Engineer: The target is a DUF961 family protein from Carnobacterium.

Target sequence: MSLTKLVLKENELGKVMFNKYVRTISNYVGRKAIPVNEVYDVSTQNHGNIEVLVPSTAGKKAFPEGTLIKLENVAVEPRAGRINRDGSVTAYLDFAVFADDLKMEGK

Starting minibinder: SREEVLRKLEELFGDEETAEEALEIMEKIKEKLGGKNIEINPGPAMKIALSVFENPEEFIEYLKEFKKRQ

This is the structural model for those sequences.
Amino acid sequence: MSLTKLVLKENELGKVMFNKYVRTISNYVGRKAIPVNEVYDVSTQNHGNIEVLVPSTAGKKAFPEGTLIKLENVAVEPRAGRINRDGSVTAYLDFAVFADDLKMEGK
Amino acid sequence: SREEVLRKLEELFGDEETAEEALEIMEKIKEKLGGKNIEINPGPAMKIALSVFENPEEFIEYLKEFKKRQ
Repeated sequence: MSLTKLVLKENELGKVMFNKYVRTISNYVGRKAIPVNEVYDVSTQNHGNIEVLVPSTAGKKAFPEGTLIKLENVAVEPRAGRINRDGSVTAYLDFAVFADDLKMEGK
Repeated sequence: SREEVLRKLEELFGDEETAEEALEIMEKIKEKLGGKNIEINPGPAMKIALSVFENPEEFIEYLKEFKKRQ
């Protein structure tokens, strides 16, 4: 990965609890949607509620709300891109939280 | 709006001058992307990103490097 990836300190988020699955982000090849990321809403001790993007290849997670979890290799990345919708182009710039996986803590 | 974004950045940085510099860099990234509209939403992920650095000046340099890569 490029230098644009910001690796968090080990305990930056503190305890993390699973809230819910939010949505799947997909790329489209023709009419076929290819999942890329699963988005989860989680509660963090130090930064409140955040969304975490996890590669779809890690599998879709469905834990009870409030389940203590651990995020693997959590990092923050800047994202910039273009969305073309019906001939209108919107440029976006945001930061997103990524993790390689999320798992029940203690399992 | 630009004013709302700037206010949020000022809150995150605690410094109006640094917030204006960050916004200027983000707007230049928008220009490189070629869009007429830009969505900049200073929120929890940006706050976490800022916490990685010891000071706002380092975050600004990170943004400058990101701009160059666009």

Analyst: Every structure and outcome here is a computed prediction, and none has been measured.

Engineer: What does Tyr62→Arg do in the binder's fourth helix?

Analyst: It is predicted to destabilize the complex severely, so the starting design remains the incumbent. Tyr62 lies against target Leu3, Thr4, Leu6 and Pro78, and hydrogen-bonds to the Thr4 backbone. Arginine yields no reliable pose, perhaps because a flexible, charged chain suits this largely nonpolar patch poorly.

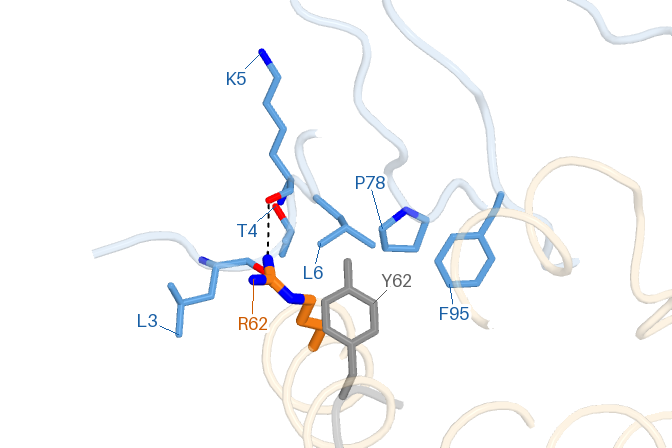
Tyr62→Arg near target Leu3, Thr4, Leu6 and Pro78, with the old side chain gray, the new one orange and target residues blue. Only one of the repeated predictions is pictured each time, with dashes for its possible hydrogen bonds; only those that persist from model to model count as bonds in the text.

Engineer: And Phe53→Lys, in the loop after helix 3?

Analyst: Predicted binding is reduced, and the substitution is dropped. Phenylalanine covers target Leu6, whereas lysine only grazes it, and binder Val52 loses that leucine too. Leu6 seems to need nonpolar cover.

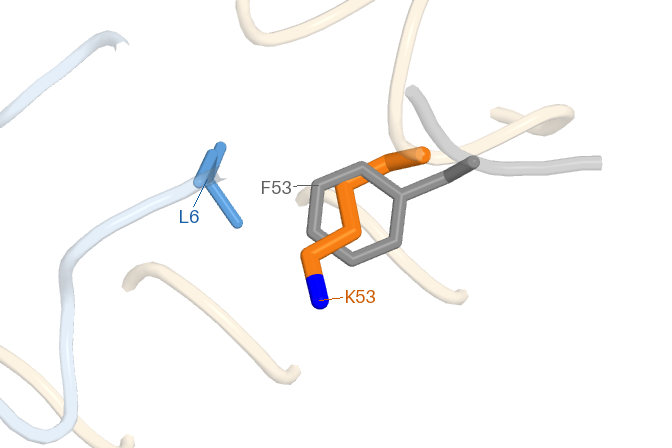
Phe53→Lys beside target Leu6.

Engineer: What about Leu33→Arg + Ala45→Pro?

Analyst: Computed binding goes down, so neither stays. In helix 2, Arg33 gains a hydrogen bond to the target's Ala80 backbone but gives up leucine's contacts with Gly81 and Ala91. In helix 3, Pro45 keeps target Phe95 and adds Val97. The lost packing may matter, but the two effects cannot be separated.

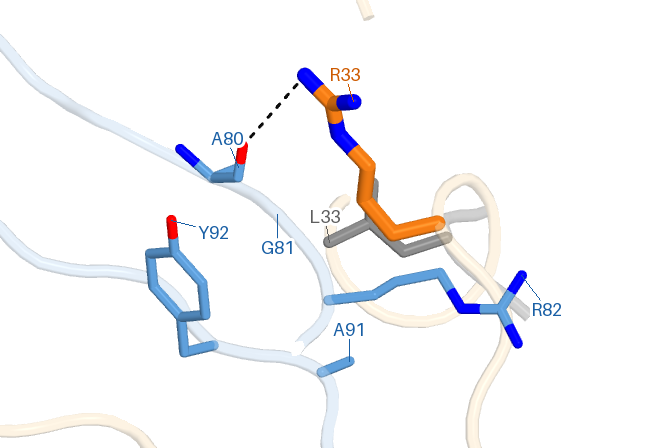
Leu33→Arg near target Ala80, Gly81, Arg82 and Ala91.

Engineer: How does Glu39→Asp + Ala49→Glu fare?

Analyst: The pair is predicted to be highly damaging and is discarded. Glu39, in the binder's strand, forms backbone hydrogen bonds with target Ala91 and Leu93, while helix 3's Ala49 touches target Phe95. No dependable pose emerges. Burying a charge against Phe95 could be costly, though aspartate also favors strands less than glutamate does.

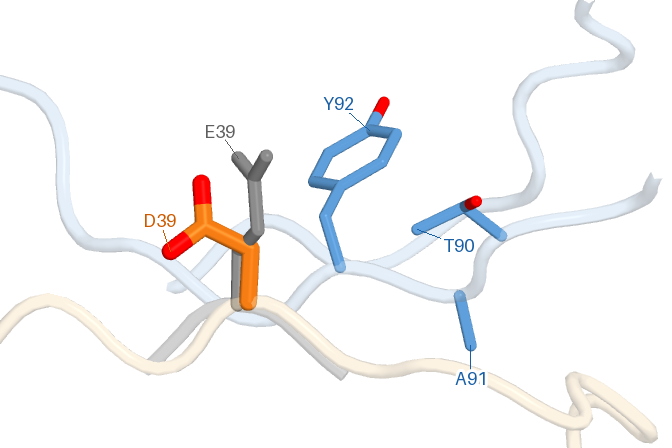
Glu39→Asp beside target Thr90, Ala91 and Tyr92.

Engineer: Gly35→Ile, in the loop before that strand?

Analyst: This is expected to reduce affinity sharply, and glycine stays. It hardly contacts target Val89 and Ala91, so lost packing explains little, yet the variant's placement is uncertain. The turn may need backbone angles that glycine adopts easily and isoleucine resists.

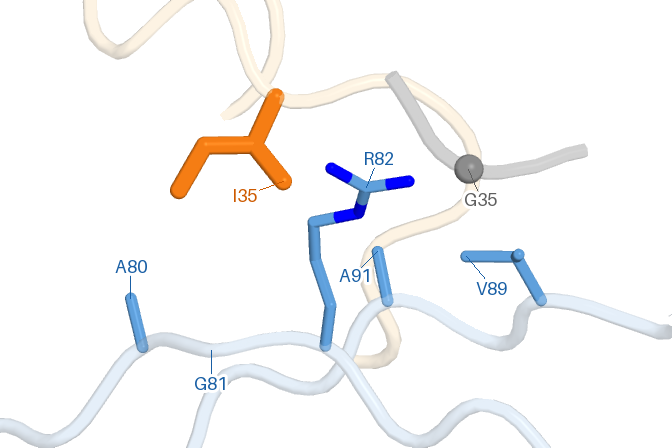
Gly35→Ile, with the variant overlaid on the earlier pose, near target Arg82, Val89 and Ala91.

Engineer: And its neighbor, Lys36→Arg?

Analyst: Predicted binding is essentially unchanged, as is the incumbent. Lysine brushes target Val89, and with arginine the two backbones hydrogen-bond. That bond requires no particular side chain and brings no evident gain.

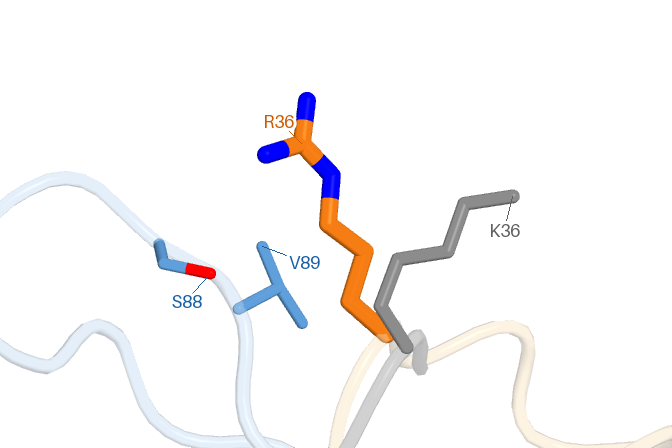
Lys36→Arg near target Ser88 and Val89.

Engineer: What happens with Lys30→Leu in helix 2?

Analyst: It is predicted to stabilize the complex and becomes the incumbent. Lysine contacts only target Ala91, while leucine also reaches Tyr92 and Leu93. Binder Asn37 gains a backbone bond to target Val89 as well. A compact nonpolar group probably covers this face of the target's strand better.

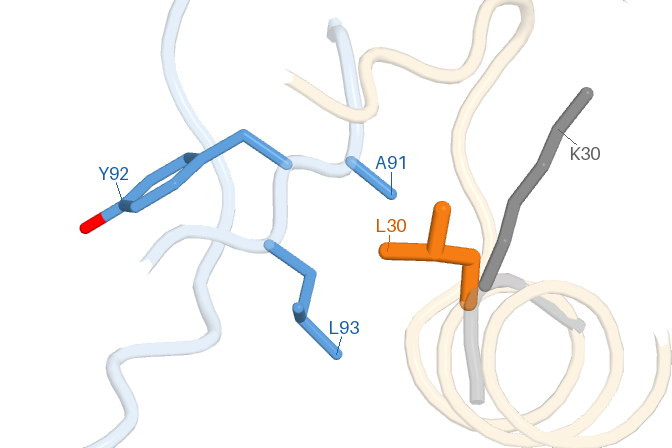
Lys30→Leu against target Ala91, Tyr92 and Leu93.

Engineer: From there, Leu30→Arg + Tyr62→His?

Analyst: Computed binding falls steeply, so the incumbent stands. Arg30 retains only target Ala91. His62 hydrogen-bonds to the target's Leu3 and Thr4 backbones and still meets Leu6 and Pro78, but with a smaller, more polar ring. Either could contribute, as both reduce nonpolar coverage.

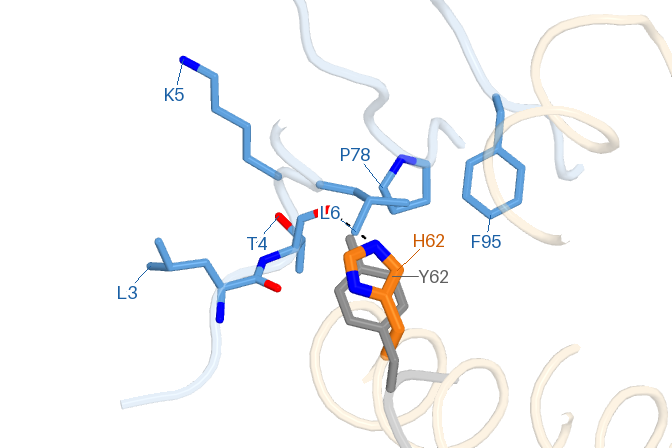
Tyr62→His near target Leu3, Thr4, Leu6 and Pro78.

Engineer: How about Glu39→Ile + Ile48→Gln?

Analyst: Predicted binding is greatly reduced, and both are rejected. Ile39 preserves the strand pairing but forfeits glutamate's salt bridge to target Arg85. Helix 3's Ile48 nestles among target Leu8, Leu13, His47 and Ile50, whereas glutamine keeps only His47. I suspect the vacated hydrophobic pocket, though this step does not isolate it.

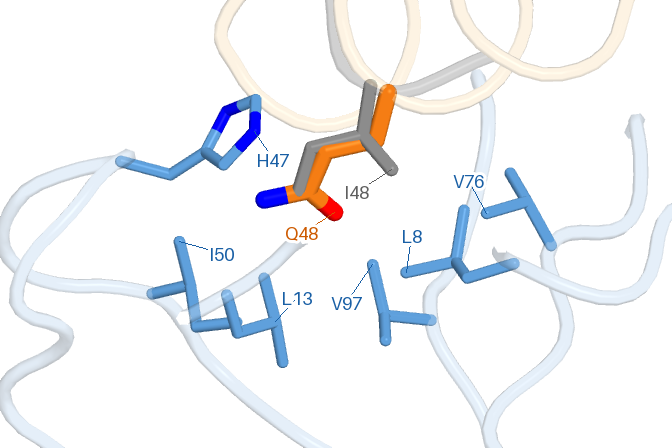
Ile48→Gln among target Leu8, Leu13, His47 and Ile50.

Engineer: Asn37→Glu, in the binder's strand?

Analyst: It is predicted to be tolerated, without displacing the incumbent. Contact with target Thr90 disappears, but the backbone bonds to Val89 and Ala91 persist, suggesting that the main chain does the work here.

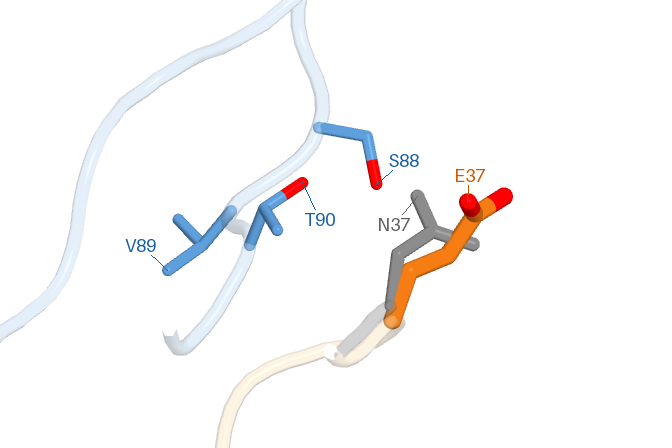
Asn37→Glu alongside target Ser88, Val89 and Thr90.

Engineer: What does Leu30→Trp do?

Analyst: Computed binding drops a long way, so leucine remains. Tryptophan loses target Tyr92 and Leu93 and scarcely reaches Ala91. The ring is presumably too bulky to settle where leucine fits.

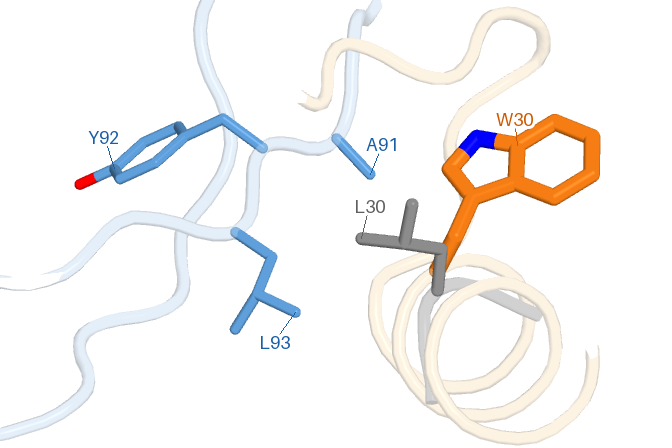
Leu30→Trp near target Ala91, Tyr92 and Leu93.

Engineer: And Phe59→Ala + Phe66→Gly, both in helix 4?

Analyst: Together they are predicted to destabilize the complex badly, and they are set aside. Ala59 loses the contact with target Phe95. Gly66 gains a backbone bond to target Thr4 but abandons Leu3, Pro78 and Ala80. Removing two rings likely leaves cavities, and glycine may also loosen the helix.

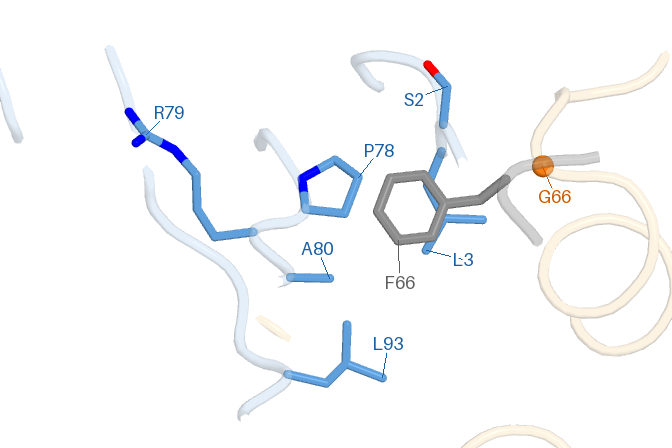
Phe66→Gly near target Leu3, Pro78, Arg79 and Ala80.

Engineer: What about Leu30→Gln?

Analyst: It is expected to reduce affinity, and leucine again stays. Glutamine hydrogen-bonds to the target's Ala91 backbone but loses Tyr92 and Leu93. The polar bond apparently cannot repay that packing.

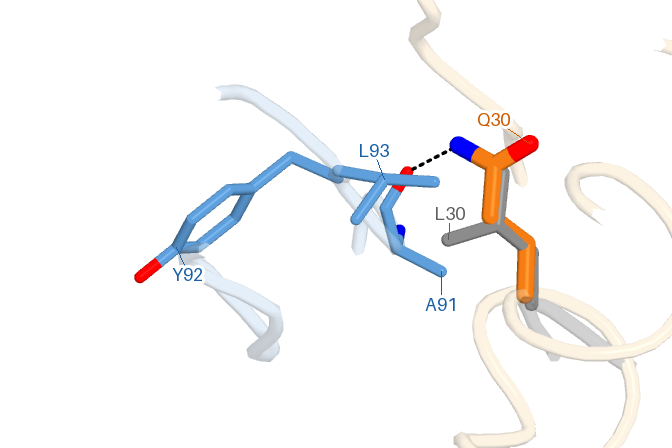
Leu30→Gln beside target Ala91, Tyr92 and Leu93.

Engineer: Arg69→Glu, near the end of helix 4?

Analyst: Predicted binding stays about level, so the incumbent holds. Both residues touch target Leu3, and glutamate adds Ser2 and a bond to the Leu3 backbone. Charge seems to matter little at this edge.

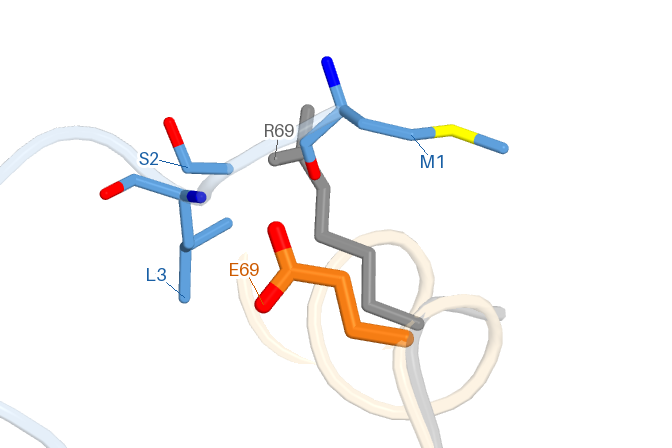
Arg69→Glu near target Met1, Ser2 and Leu3.

Engineer: How does Leu33→Lys + Ala45→Pro compare?

Analyst: Predicted binding is improved, and both join the incumbent. Lys33 keeps target Ala80, Gly81 and the bond to Arg82, though its Ala91 contact lapses here. Pro45 holds target Phe95 and trades Ala96 for Val97, and proline often suits a helix's start. The earlier pairing with Arg33 also included Pro45 but lacked Leu30, so neither substitution can claim the gain alone.

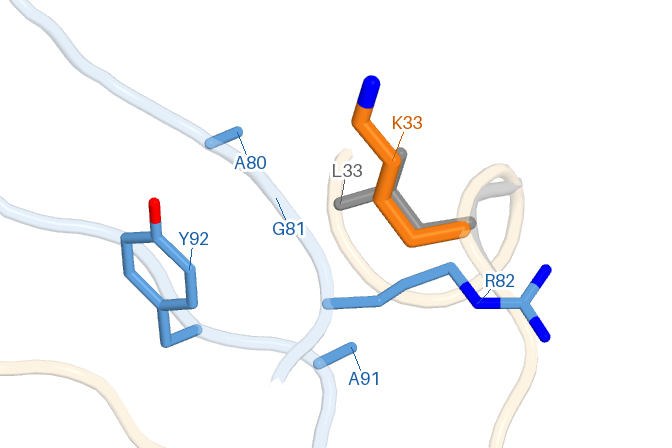
Leu33→Lys near target Ala80, Gly81, Arg82 and Ala91.

Engineer: And Lys47→Arg + Ala49→Val, in helix 3?

Analyst: This pair is predicted to be damaging and is not retained. Arg47 largely lets go of target His47, and Val49 keeps Phe95 but loses Val76. The binder shifts, gaining contacts at target Leu8 and Lys9 while its Leu30 leaves Ala91 and Tyr92. Valine may crowd a spot sized for alanine, although arginine could share responsibility.

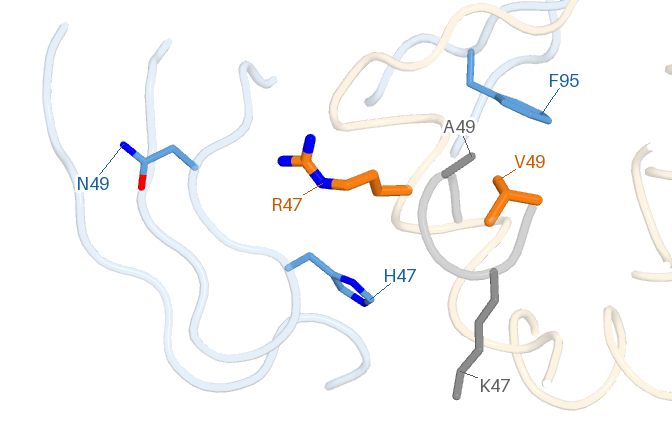
Lys47→Arg + Ala49→Val near target His47, Asn49 and Phe95, with the old binder overlaid on the new pose.

Engineer: What comes of Pro42→Val + Val52→Leu?

Analyst: They are expected to enhance affinity, and both carry forward. Loop position 42 makes no lasting target contact either way. In helix 3, Leu52 keeps target Leu6 and extends to Glu12, while binder Tyr62 gains target Phe95. Leucine's reach and helix preference may help, but so might an altered loop.

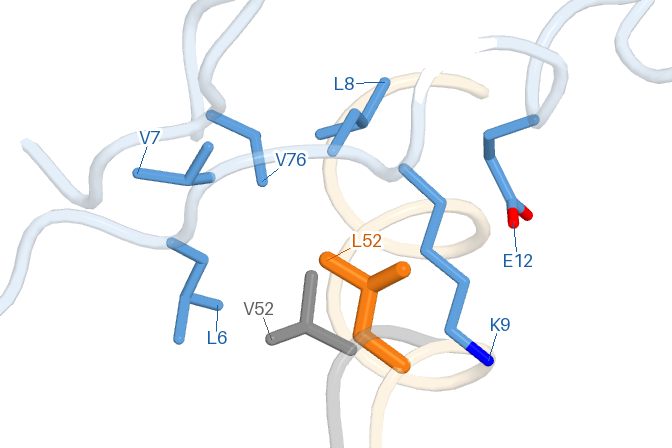
Val52→Leu near target Leu6, Leu8 and Glu12.

Engineer: Asn37→Thr + Glu39→His, along the strand?

Analyst: Computed binding hardly moves, and the incumbent is kept. Thr37 hydrogen-bonds to target Thr90, while His39 loses the Arg85 salt bridge and the Tyr92 contact. Backbone pairing with target Ala91 and Leu93 survives, so the salt bridge looks dispensable, at least alongside Thr37.

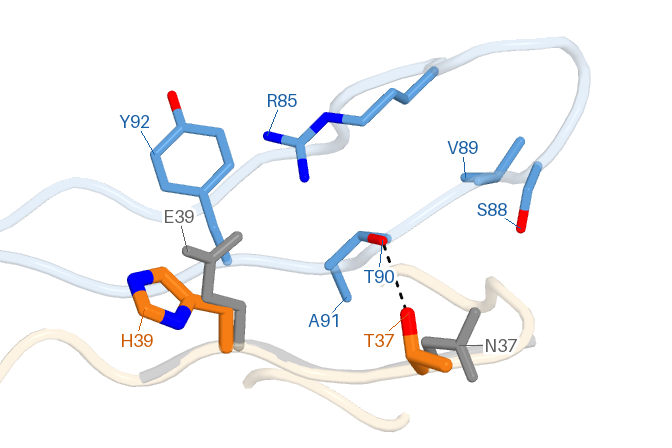
Asn37→Thr + Glu39→His beside target Arg85, Thr90, Ala91 and Tyr92.

Engineer: And Leu30→Val?

Analyst: Valine is predicted to be tolerated, with no clear advantage, so leucine is retained. It contacts the same target residues, Ala91, Tyr92 and Leu93, consistent with a preference for a modest aliphatic side chain.

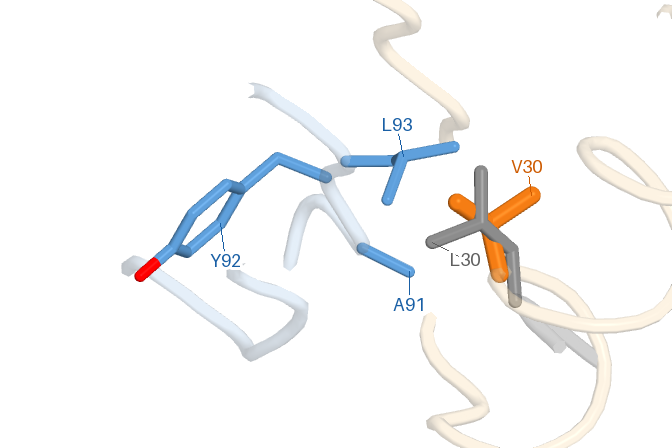
Leu30→Val against target Ala91, Tyr92 and Leu93.

Engineer: Which design comes out best overall?

Analyst: The one carrying Lys30→Leu + Leu33→Lys + Pro42→Val + Ala45→Pro + Val52→Leu. Its predicted binding is far better than the starting design's, and its interface is modelled with confidence.

Final sequence: SREEVLRKLEELFGDEETAEEALEIMEKILEKKGGKNIEINVGPPMKIALSLFENPEEFIEYLKEFKKRQ

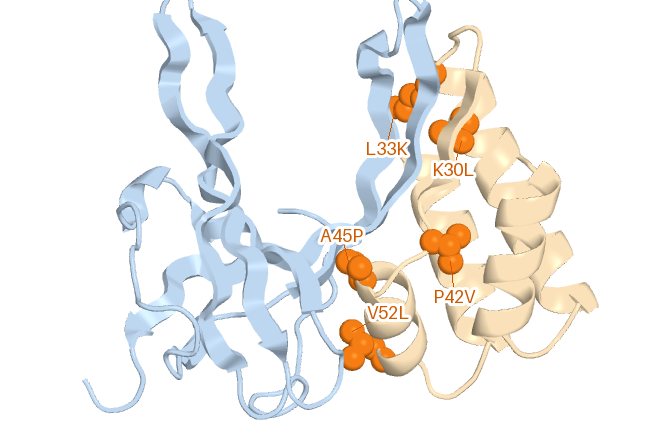
The whole final complex, with the target pale blue, the binder pale orange and side chains that differ from the start as orange spheres.

Engineer: What does this target want from a binder?

Analyst: The predictions favor backbone pairing flanked by well-fitted nonpolar side chains. Binder residues 36, 37, 39 and 41 pair with target Val89, Ala91 and Leu93, with some side-chain freedom at 36, 37 and 39, but with glycine kept at 35. Binder position 30 favors leucine or valine over lysine, glutamine or tryptophan. Tyr62 and Phe53 supply aromatic cover for target Leu6.

Paired substitutions give less certain support for Ile48 in the pocket by target Leu8 and Ile50, a small Ala49 against target Phe95, and rings at binder positions 59 and 66. Lys33 with Pro45, and Val42 with Leu52, are favored as pairs. The predictions argue against putting charge on the nonpolar patches, overfilling snug sites or trading packing for an extra hydrogen bond.